# Fitting a minibinder to a bacterial catalase peroxidase

The surface this binder covers on a bacterial catalase peroxidase is mostly helical, with exposed methionines, leucines, valines and aromatic rings, bordered by loops that carry several asparagines. The binder has 71 residues and three helices.

Target sequence: MLIDRANLMKLTAPEMTVLLGGMRVINTNFDNSNKGVFTKTPGKLNNDFFVNLIDLKTEWVKSSESDNIFEGRDRVNGKVKWKGTSVDLVFGSNSQLRAISEVYASNDGKEAFATDFVAAWSKVMNNDRFDVA

Starting binder: MNISVEEALELYEKLDNMDYESLSDEEIFMFTYLAIYLAIKAYPERRRRISRIVRKVEREFGGEDGEEENQ

This is the structural model for those sequences.
């Protein structure tokens, strides 16, 4: 049922990717956690989700406390910087999603990310038929 | 058939807590859909905040055509 609604929104993989990453960094988590908030400037719409997910200075390790939680650790000082879920980490490992993440993490990707997030959000708002079949 | 906000939140939380090896591409799409659905149906402040941010970015990149709240 929910899957049928998602298909009706007709989100492409790039559109899904920018929406997730953008909603994470502007800190819209409904449980008020910082899971997936891979930015030092929560609340600002930017490409930090992707930059920090794939940053070589960040080492991702599975948390000993939970099977679904990953810690992004600063390689220089060893401290945990980020906390991510399995959903977040797939954008760094799934071949298709990783390729999209690398596009948005590039310097040329900052404007593309902002433009594409705006377009994807507008598409959802203009085609918002969550209560229509 | 409408999905209740409670059902959507339960599924959102389930997917956000799934083991890495259990997630499919379809479940990642569904997670994103649920986040948007919840913002629209249950958390209007979050929807409003996202839309405000979007409008600000539109002014910086594409001009003001069609916007009424630039006073």
């Amino acid at each position: 049922m929910l899957i049928d609604r998602a298909n009706l929104m007709k989100l492409t993989a790039p559109e899904m990717t920018v929406l997730l990453g953008g909603m994470r960094v502007i800190n819209t988590n409904f449980d008020n956690s910082n899971k997936g908030v891979f930015t030092k400037t929560p609340g600002k719409l930017n490409n930090d989700f992707f930059v920090n997910l794939i940053d070589l200075k960040t080492e991702w390790v599975k948390s000993s406390e939970s099977d679904n939680i990953f810690e992004g650790r600063d390689r220089v000082n060893g401290k945990v910087k980020w906390k991510g879920t399995s959903v977040d980490l797939v954008f760094g490992s799934n071949s298709q999603l990783r390729a999209i993440s690398e596009v948005y993490a590039s310097n040329d990707g900052k404007e593309a990310f902002a433009t594409d997030f705006v377009a994807a959000w507008s598409k959802v708002m203009n085609n918002d038929r969550f209560d229509v079949a | 058939m409408n999905i209740s906000v409670e059902e959507a939140l339960e599924l959102y939380e389930k997917l956000d807590n799934m083991d890495y090896e259990s997630l499919s591409d379809e479940e990642i799409f569904m997670f994103t859909y649920l986040a948007i659905y919840l913002a629209i149906k249950a958390y209007p402040e979050r929807r409003r905040r996202i839309s405000r941010i979007v409008r600000k970015v539109e002014r910086e990149f594409g001009g003001e055509d069609g916007e009424e709240e630039n006073q």

All structures and outcomes here are predictions from a model, with no experiment behind them. Each design is made from the incumbent, the best design so far, and compared with it. Mutations are always in the binder.

## 1. Arginine in place of Ile36, serine in place of Arg47

Ile36, on the second helix, rests against the target's Val124 and Phe130, while Arg47, on the third, grazes target Trp121. Predicted affinity falls. Neither new side chain can be placed with confidence. Putting a charge on a hydrophobic patch at position 36 is a plausible cost, but the two mutations cannot be judged separately.

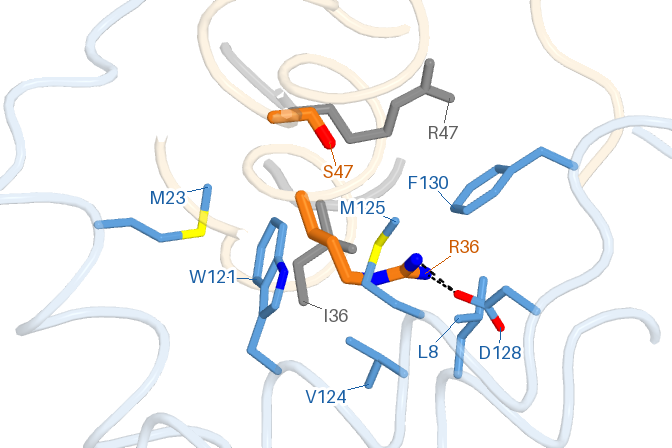
Arginine in place of Ile36 and serine in place of Arg47, with old side chains gray, new ones orange, and target residues, including Trp121, Val124 and Phe130, blue. The close-ups each come from a single predicted structure, whose polar contacts are dashed; the text goes by what most predictions agree on, which may be fewer bonds.

## 2. Histidine in place of Glu58

On the third helix, Glu58 lies against the target's Val118. Predicted binding is essentially unchanged, so the starting design stays. Histidine meets the same valine, although binder Tyr33 loses target Phe130. This contact apparently does not need a negative charge.

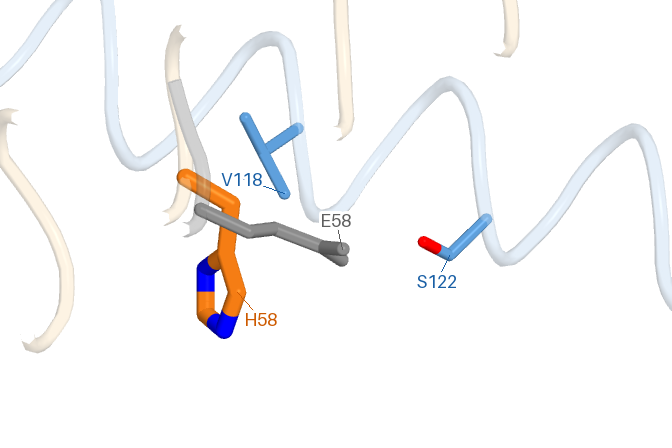
Histidine in place of Glu58, beside target Val118 and Ser122.

## 3. Arginine in place of Asp19

Asp19, in the loop after the first helix, only brushes the target's Lys62, Asn68 and Ser86. The predicted effect of reversing its charge is neutral. Arginine is just as loosely engaged, near target Asp67 and Ser86, which suggests that the position is too peripheral for its charge to matter much.

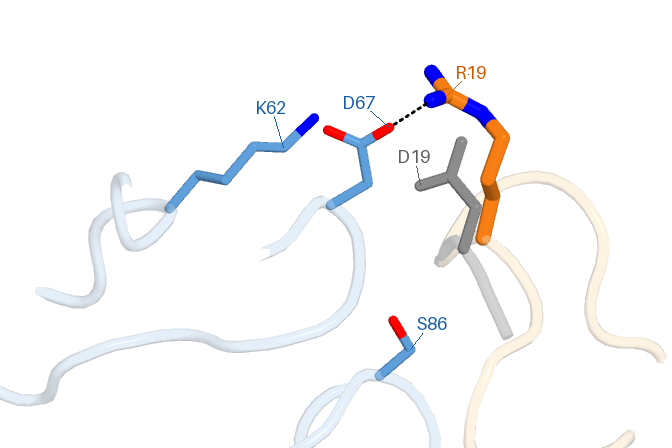
Arginine in place of Asp19, near target Lys62, Asp67 and Ser86.

## 4. Glutamine in place of Tyr20

From the same loop, Tyr20 covers the target's Phe70, Ser86, Leu89 and Val90 and hydrogen-bonds to its Ser93. This design scores level with the incumbent. Glutamine reaches only Ser86 and Val90, but the binder's backbone hydrogen bond to Ser86 survives. The ring seems to contribute less than its broad footprint suggests.

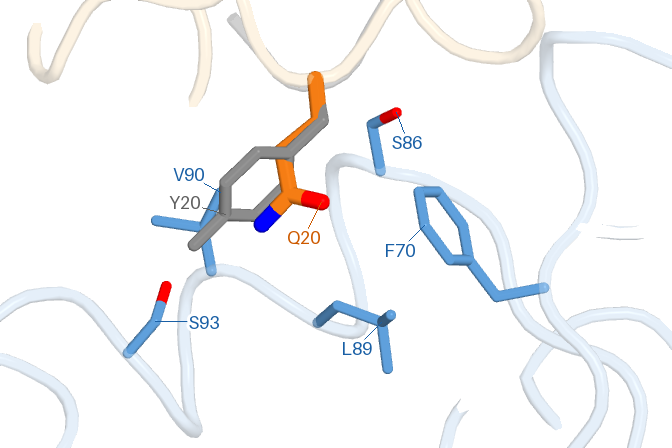
Glutamine in place of Tyr20, with target Phe70, Ser86, Leu89, Val90 and Ser93.

## 5. Methionine in place of Ala42

Ala42, at the end of the second helix, has no consistent contact with the target. Predicted affinity rises, and this design becomes the incumbent. Methionine reaches the target's Phe30, and its flexible, sulfur-containing chain probably helps by covering more of that ring. Elsewhere, binder Ile36 gains target Trp121 and binder Ala39 gains target Thr28, although binder Asp16 loses its salt bridge to target Arg24.

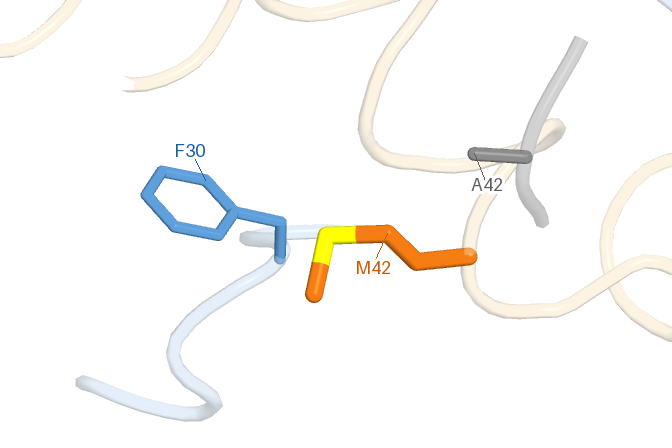
Methionine in place of Ala42, next to target Phe30.

## 6. Isoleucine in place of Tyr43

In the turn before the third helix, Tyr43 leans on the target's Phe30 and hydrogen-bonds to that residue's backbone and to target Asn32. Predicted binding is weaker. Isoleucine still touches Phe30, but its side chain cannot form hydrogen bonds. The target loop appears to want a polar partner here as well as hydrophobic cover.

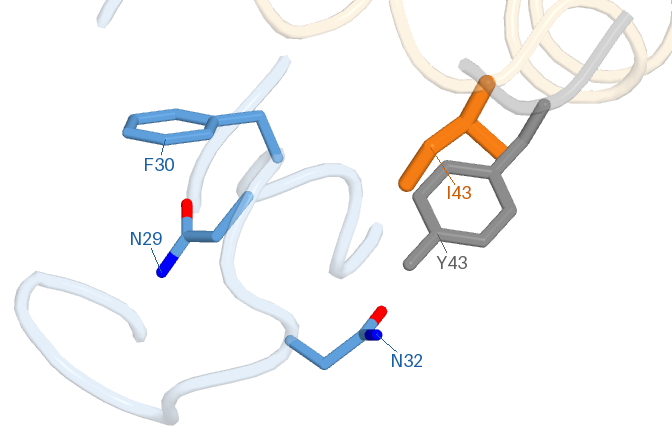
Isoleucine in place of Tyr43, with target Asn29, Phe30 and Asn32.

## 7. Isoleucine in place of Phe31

Phe31, on the second helix, contacts the target's Leu20 and Val87. Predicted affinity holds steady, and the mutation is not kept. Isoleucine retains only Val87, and the binder shifts, bringing its Tyr12 against that valine and its Thr32 against target Phe91. These gains may offset the loss of the ring.

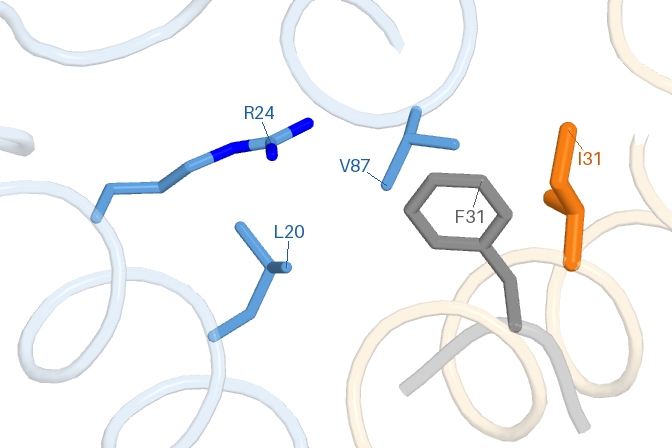
Isoleucine in place of Phe31, near target Leu20, Arg24 and Val87.

## 8. Lysine in place of Arg46, alanine in place of Val57

Both positions lie on the third helix. Arg46 hydrogen-bonds to the target's Asn32 and to its backbone at Thr28 and Asn29, while Val57 touches target Ala114 and Val118. The pair scores below the incumbent. Lysine loses the bond to Thr28, and alanine scarcely reaches the target. Either loss could be responsible.

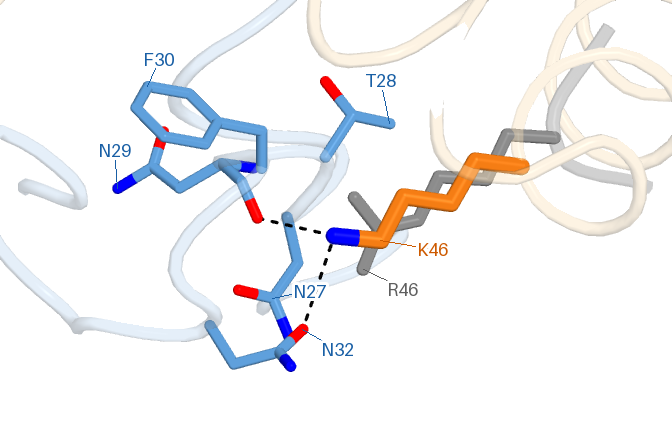
Lysine in place of Arg46, alongside target Thr28, Asn29 and Asn32.

## 9. Tyrosine in place of Leu9

Leu9 meets the target's Phe30 from the first helix. The predicted effect is negative. Tyrosine still touches Phe30, and binder Ile50 even gains target Thr28, so the contacts do not explain the decline.

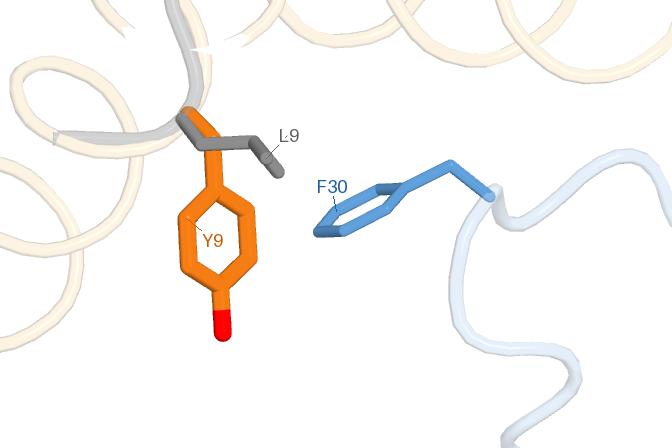
Tyrosine in place of Leu9, beside target Phe30.

## 10. Leucine in place of Ile50

Ile50, on the third helix, sits among the target's Met23, Ile26 and Trp121. With its isomer there, predicted affinity falls. Leucine has the same neighbours, but farther along the helix binder Phe61 loses target Thr115. The branching of isoleucine may suit this hydrophobic site more closely.

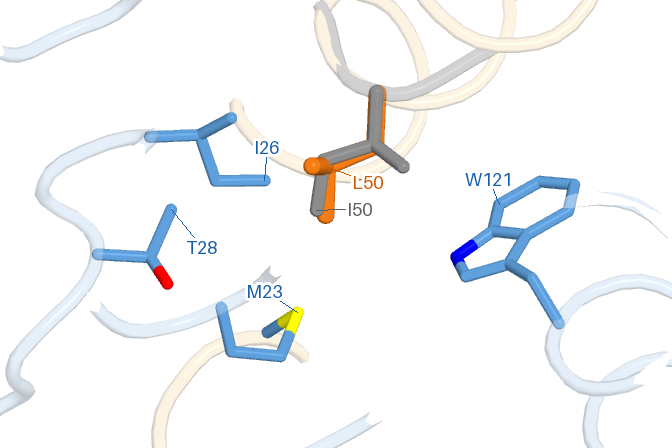
Leucine in place of Ile50, among target Met23, Ile26, Thr28 and Trp121.

## 11. Leucine in place of Tyr20

In the incumbent, Tyr20 lies across the target's Phe70, Ser86, Val90 and Ser93. Predicted binding is about the same, and tyrosine stays. Leucine contacts target Ser86, Leu89 and Val90, and its backbone hydrogen-bonds to Ser86. Together with glutamine, it suggests that quite different side chains can serve at this loop position.

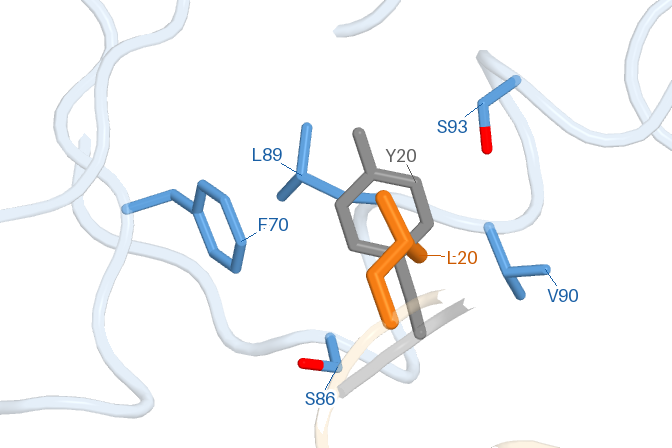
Leucine in place of Tyr20, with target Phe70, Ser86, Leu89, Val90 and Ser93.

## 12. Phenylalanine in place of Ile53

Ile53, on the third helix, nestles against the target's Ile26 and Leu45. The design scores below the incumbent. Phenylalanine keeps those partners, while binder Arg47 gains target Met125 and binder Phe61 loses target Thr115. The larger ring may disturb how the helix sits, though the contacts give no clear cause.

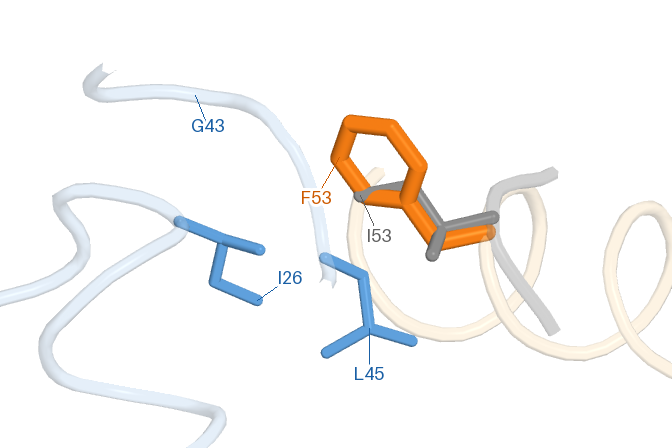
Phenylalanine in place of Ile53, near target Ile26, Gly43 and Leu45.

## 13. Tyrosine in place of Arg46

Arg46 rests on the target's Thr28 and hydrogen-bonds to its Asn32 and to its backbone at Thr28 and Asn29. Predicted binding is stronger, so Tyr46 joins Met42 in the incumbent. Tyrosine keeps the bonds to Asn29 and Asn32 and lies against both Thr28 and Asn29. A rigid ring with a polar tip probably fits this loop better than a flexible chain. Contacts also change elsewhere: binder Tyr20 regains target Leu89, while binder Asp16 loses its salt bridge to target Lys35.

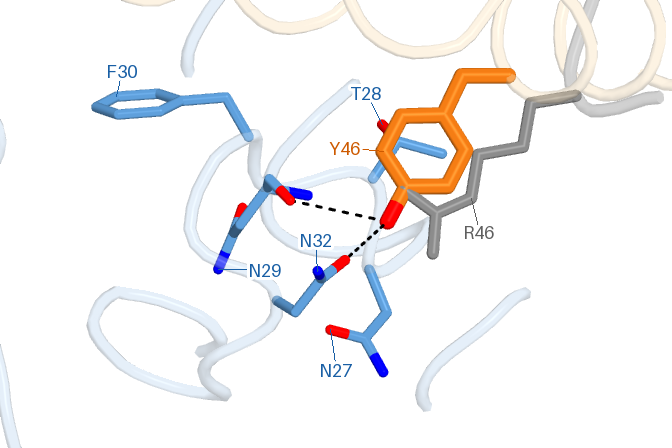
Tyrosine in place of Arg46, alongside target Thr28, Asn29 and Asn32.

## 14. Glutamine in place of Tyr46

Tyr46 covers the target's Thr28 and Asn29 and hydrogen-bonds to the Asn29 backbone and target Asn32. Here the predicted effect is negative. Glutamine only skims target Asn27 and Thr28, and a new bond from binder Arg49 to the backbone of target Ile26 does not compensate. Polarity alone seems insufficient without the reach to engage the loop.

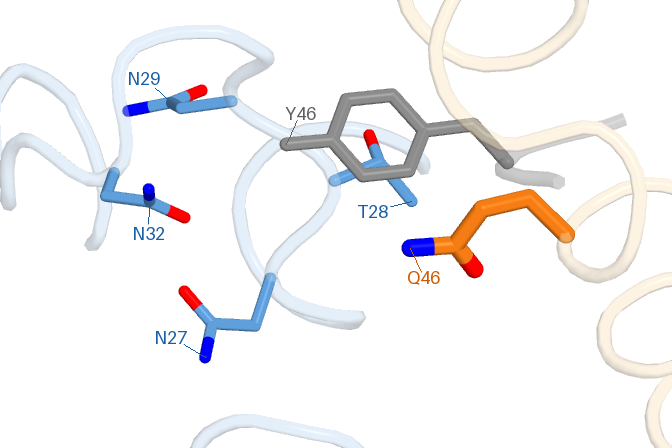
Glutamine in place of Tyr46, with target Asn27, Thr28, Asn29 and Asn32.

## 15. Methionine in place of Phe29

Phe29, early in the second helix, touches the target's Ala6 and Met16. There is no appreciable change in predicted affinity, and the incumbent stands. Methionine keeps Met16 and trades Ala6 for target Ala13, so a hydrophobic chain can apparently stand in for the ring.

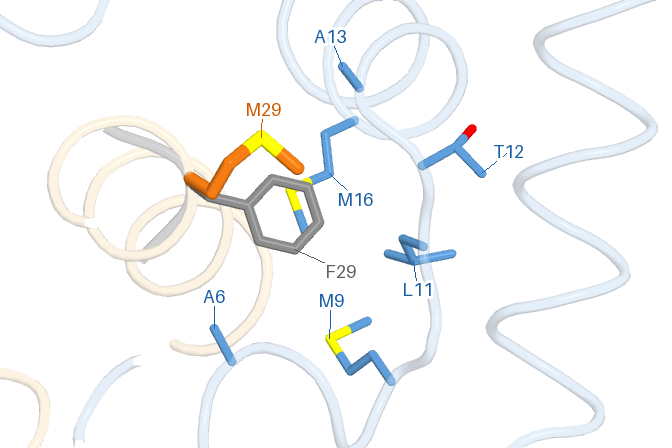
Methionine in place of Phe29, near target Ala6, Ala13 and Met16.

## 16. Tryptophan in place of Leu38, leucine in place of Ile53

Leu38, on the second helix, contacts the target's Phe30, while Ile53 contacts target Ile26 and Leu45. Predicted affinity falls steeply. Tryptophan keeps Phe30 and adds target Met1, leucine loses Leu45, and contacts rearrange along the target's N-terminal segment. Crowding by the indole and poorer packing at position 53 are both plausible, and this design cannot distinguish them.

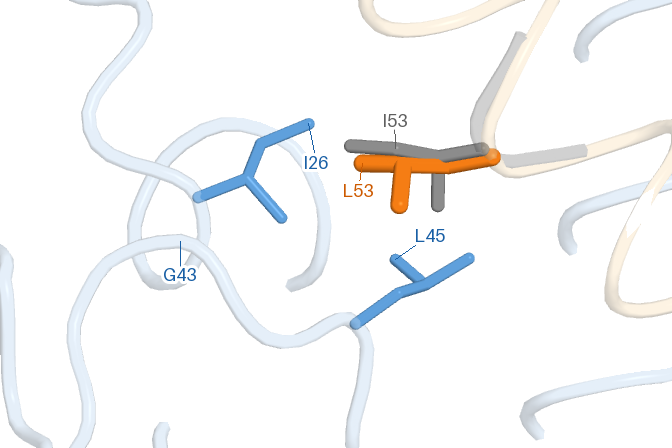
Leucine in place of Ile53, near target Ile26, Gly43 and Leu45.

## 17. Histidine in place of Ile28

From the second helix, Ile28 meets the target's Val90 and Asn94. The design scores about level with the incumbent and is not carried forward. Histidine holds only Val90, but binder Asp19 gains a salt bridge to target Lys62, and binder Tyr20 bonds to the target backbone at Leu89 and Val90. Gains and losses may roughly cancel.

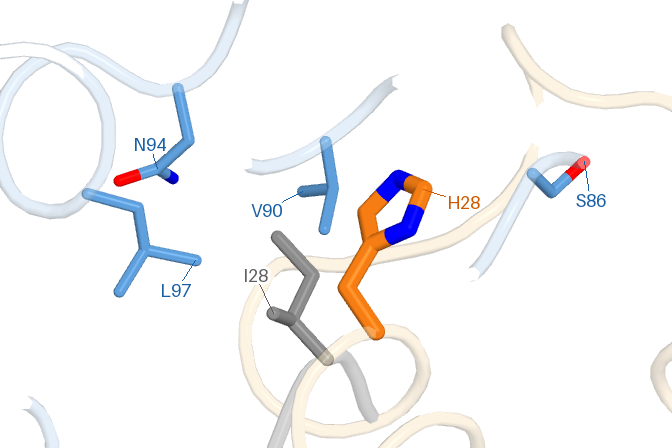
Histidine in place of Ile28, with target Ser86, Val90, Asn94 and Leu97.

## 18. Phenylalanine in place of Lys41, leucine in place of Tyr46

Lys41, on the second helix, has only a glancing contact with the target's Asp131, whereas Tyr46 engages target Thr28, Asn29 and Asn32. Predicted binding is much weaker. Phenylalanine finds target Phe130, leucine moves onto target Phe30 without tyrosine's hydrogen bonds, and the binder shifts. Losing those bonds is a likely cost, consistent with glutamine at position 46, but Phe41 may contribute too.

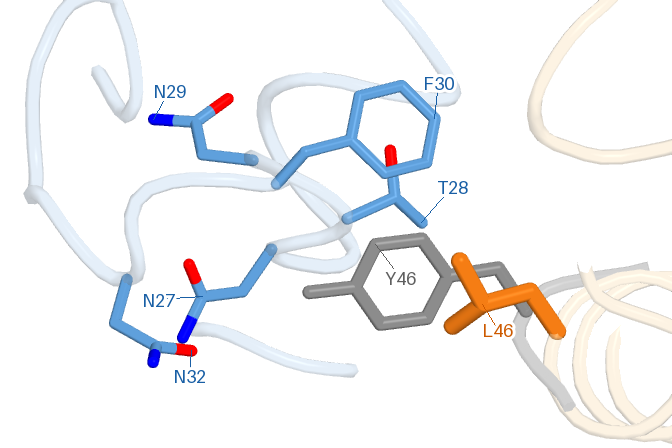
Leucine in place of Tyr46, alongside target Thr28, Asn29, Phe30 and Asn32.

## 19. Serine in place of Met1, valine in place of Thr32

The binder's Met1 lightly brushes the target's Leu8 and Arg129, while Thr32, on the second helix, sits against target Met16 and Phe91. The predicted effect is positive, and both mutations are kept. Serine makes no lasting contact, whereas valine retains threonine's partners and adds target Leu20. Exchanging a hydroxyl for a methyl in these hydrophobic surroundings is a reasonable explanation, but neither mutation is tried alone, so the credit cannot be assigned.

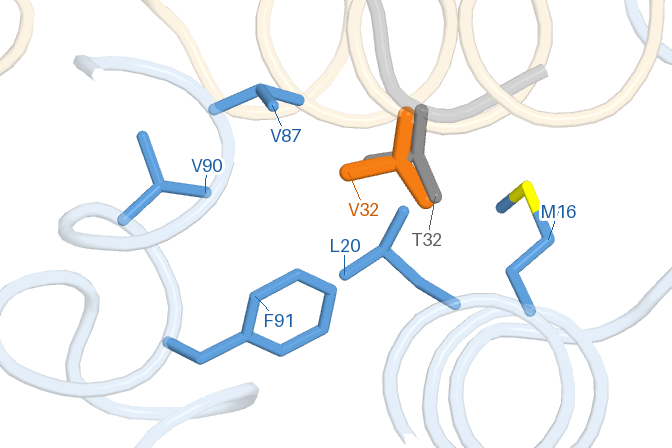
Valine in place of Thr32, among target Met16, Leu20 and Phe91.

## The best design and what this target wants

Design 19 is the best overall and scores far above the start. It carries serine in place of Met1, valine in place of Thr32, methionine in place of Ala42 and tyrosine in place of Arg46.

Final binder: SNISVEEALELYEKLDNMDYESLSDEEIFMFVYLAIYLAIKMYPEYRRRISRIVRKVEREFGGEDGEEENQ

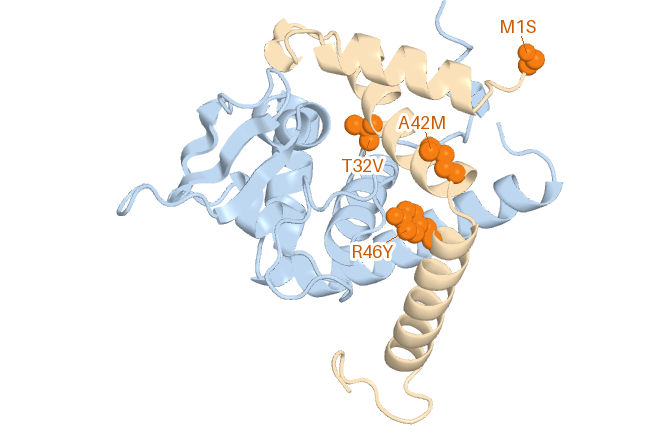
The whole final complex, with the target pale blue, the binder pale orange and the side chains that differ from the start as orange spheres.

The predictions favor a binder that combines hydrophobic cover with hydrogen bonds on the target loop from Thr28 to Asn32. The binder's Leu9, Tyr12, Leu38, Ala39 and Met42 gather around target Phe30, with methionine preferred to alanine at 42 and leucine to tyrosine at 9. At binder positions 43 and 46, tyrosine does best among the residues tried, probably because it both lies against the loop and bonds to its backbone and to Asn32.

On the target's helices, the predictions favor nonpolar side chains of closely matched shape. The binder's Ile50 sits among target Met23, Ile26, Phe117 and Trp121, and its Ile53 meets target Ile26 and Leu45. Binder Val32 and Ile36 cover the patch around target Met16, although the evidence for these two comes only from paired mutations.

Binder positions 19, 20, 28, 29, 31 and 58 accept the substitutions tried with little predicted change. The models argue against removing the hydrogen bonds at 43 and 46, changing the branching at 50, adding an aromatic ring at 9 or 53 and, less certainly, placing a charge at 36 or more bulk at 38.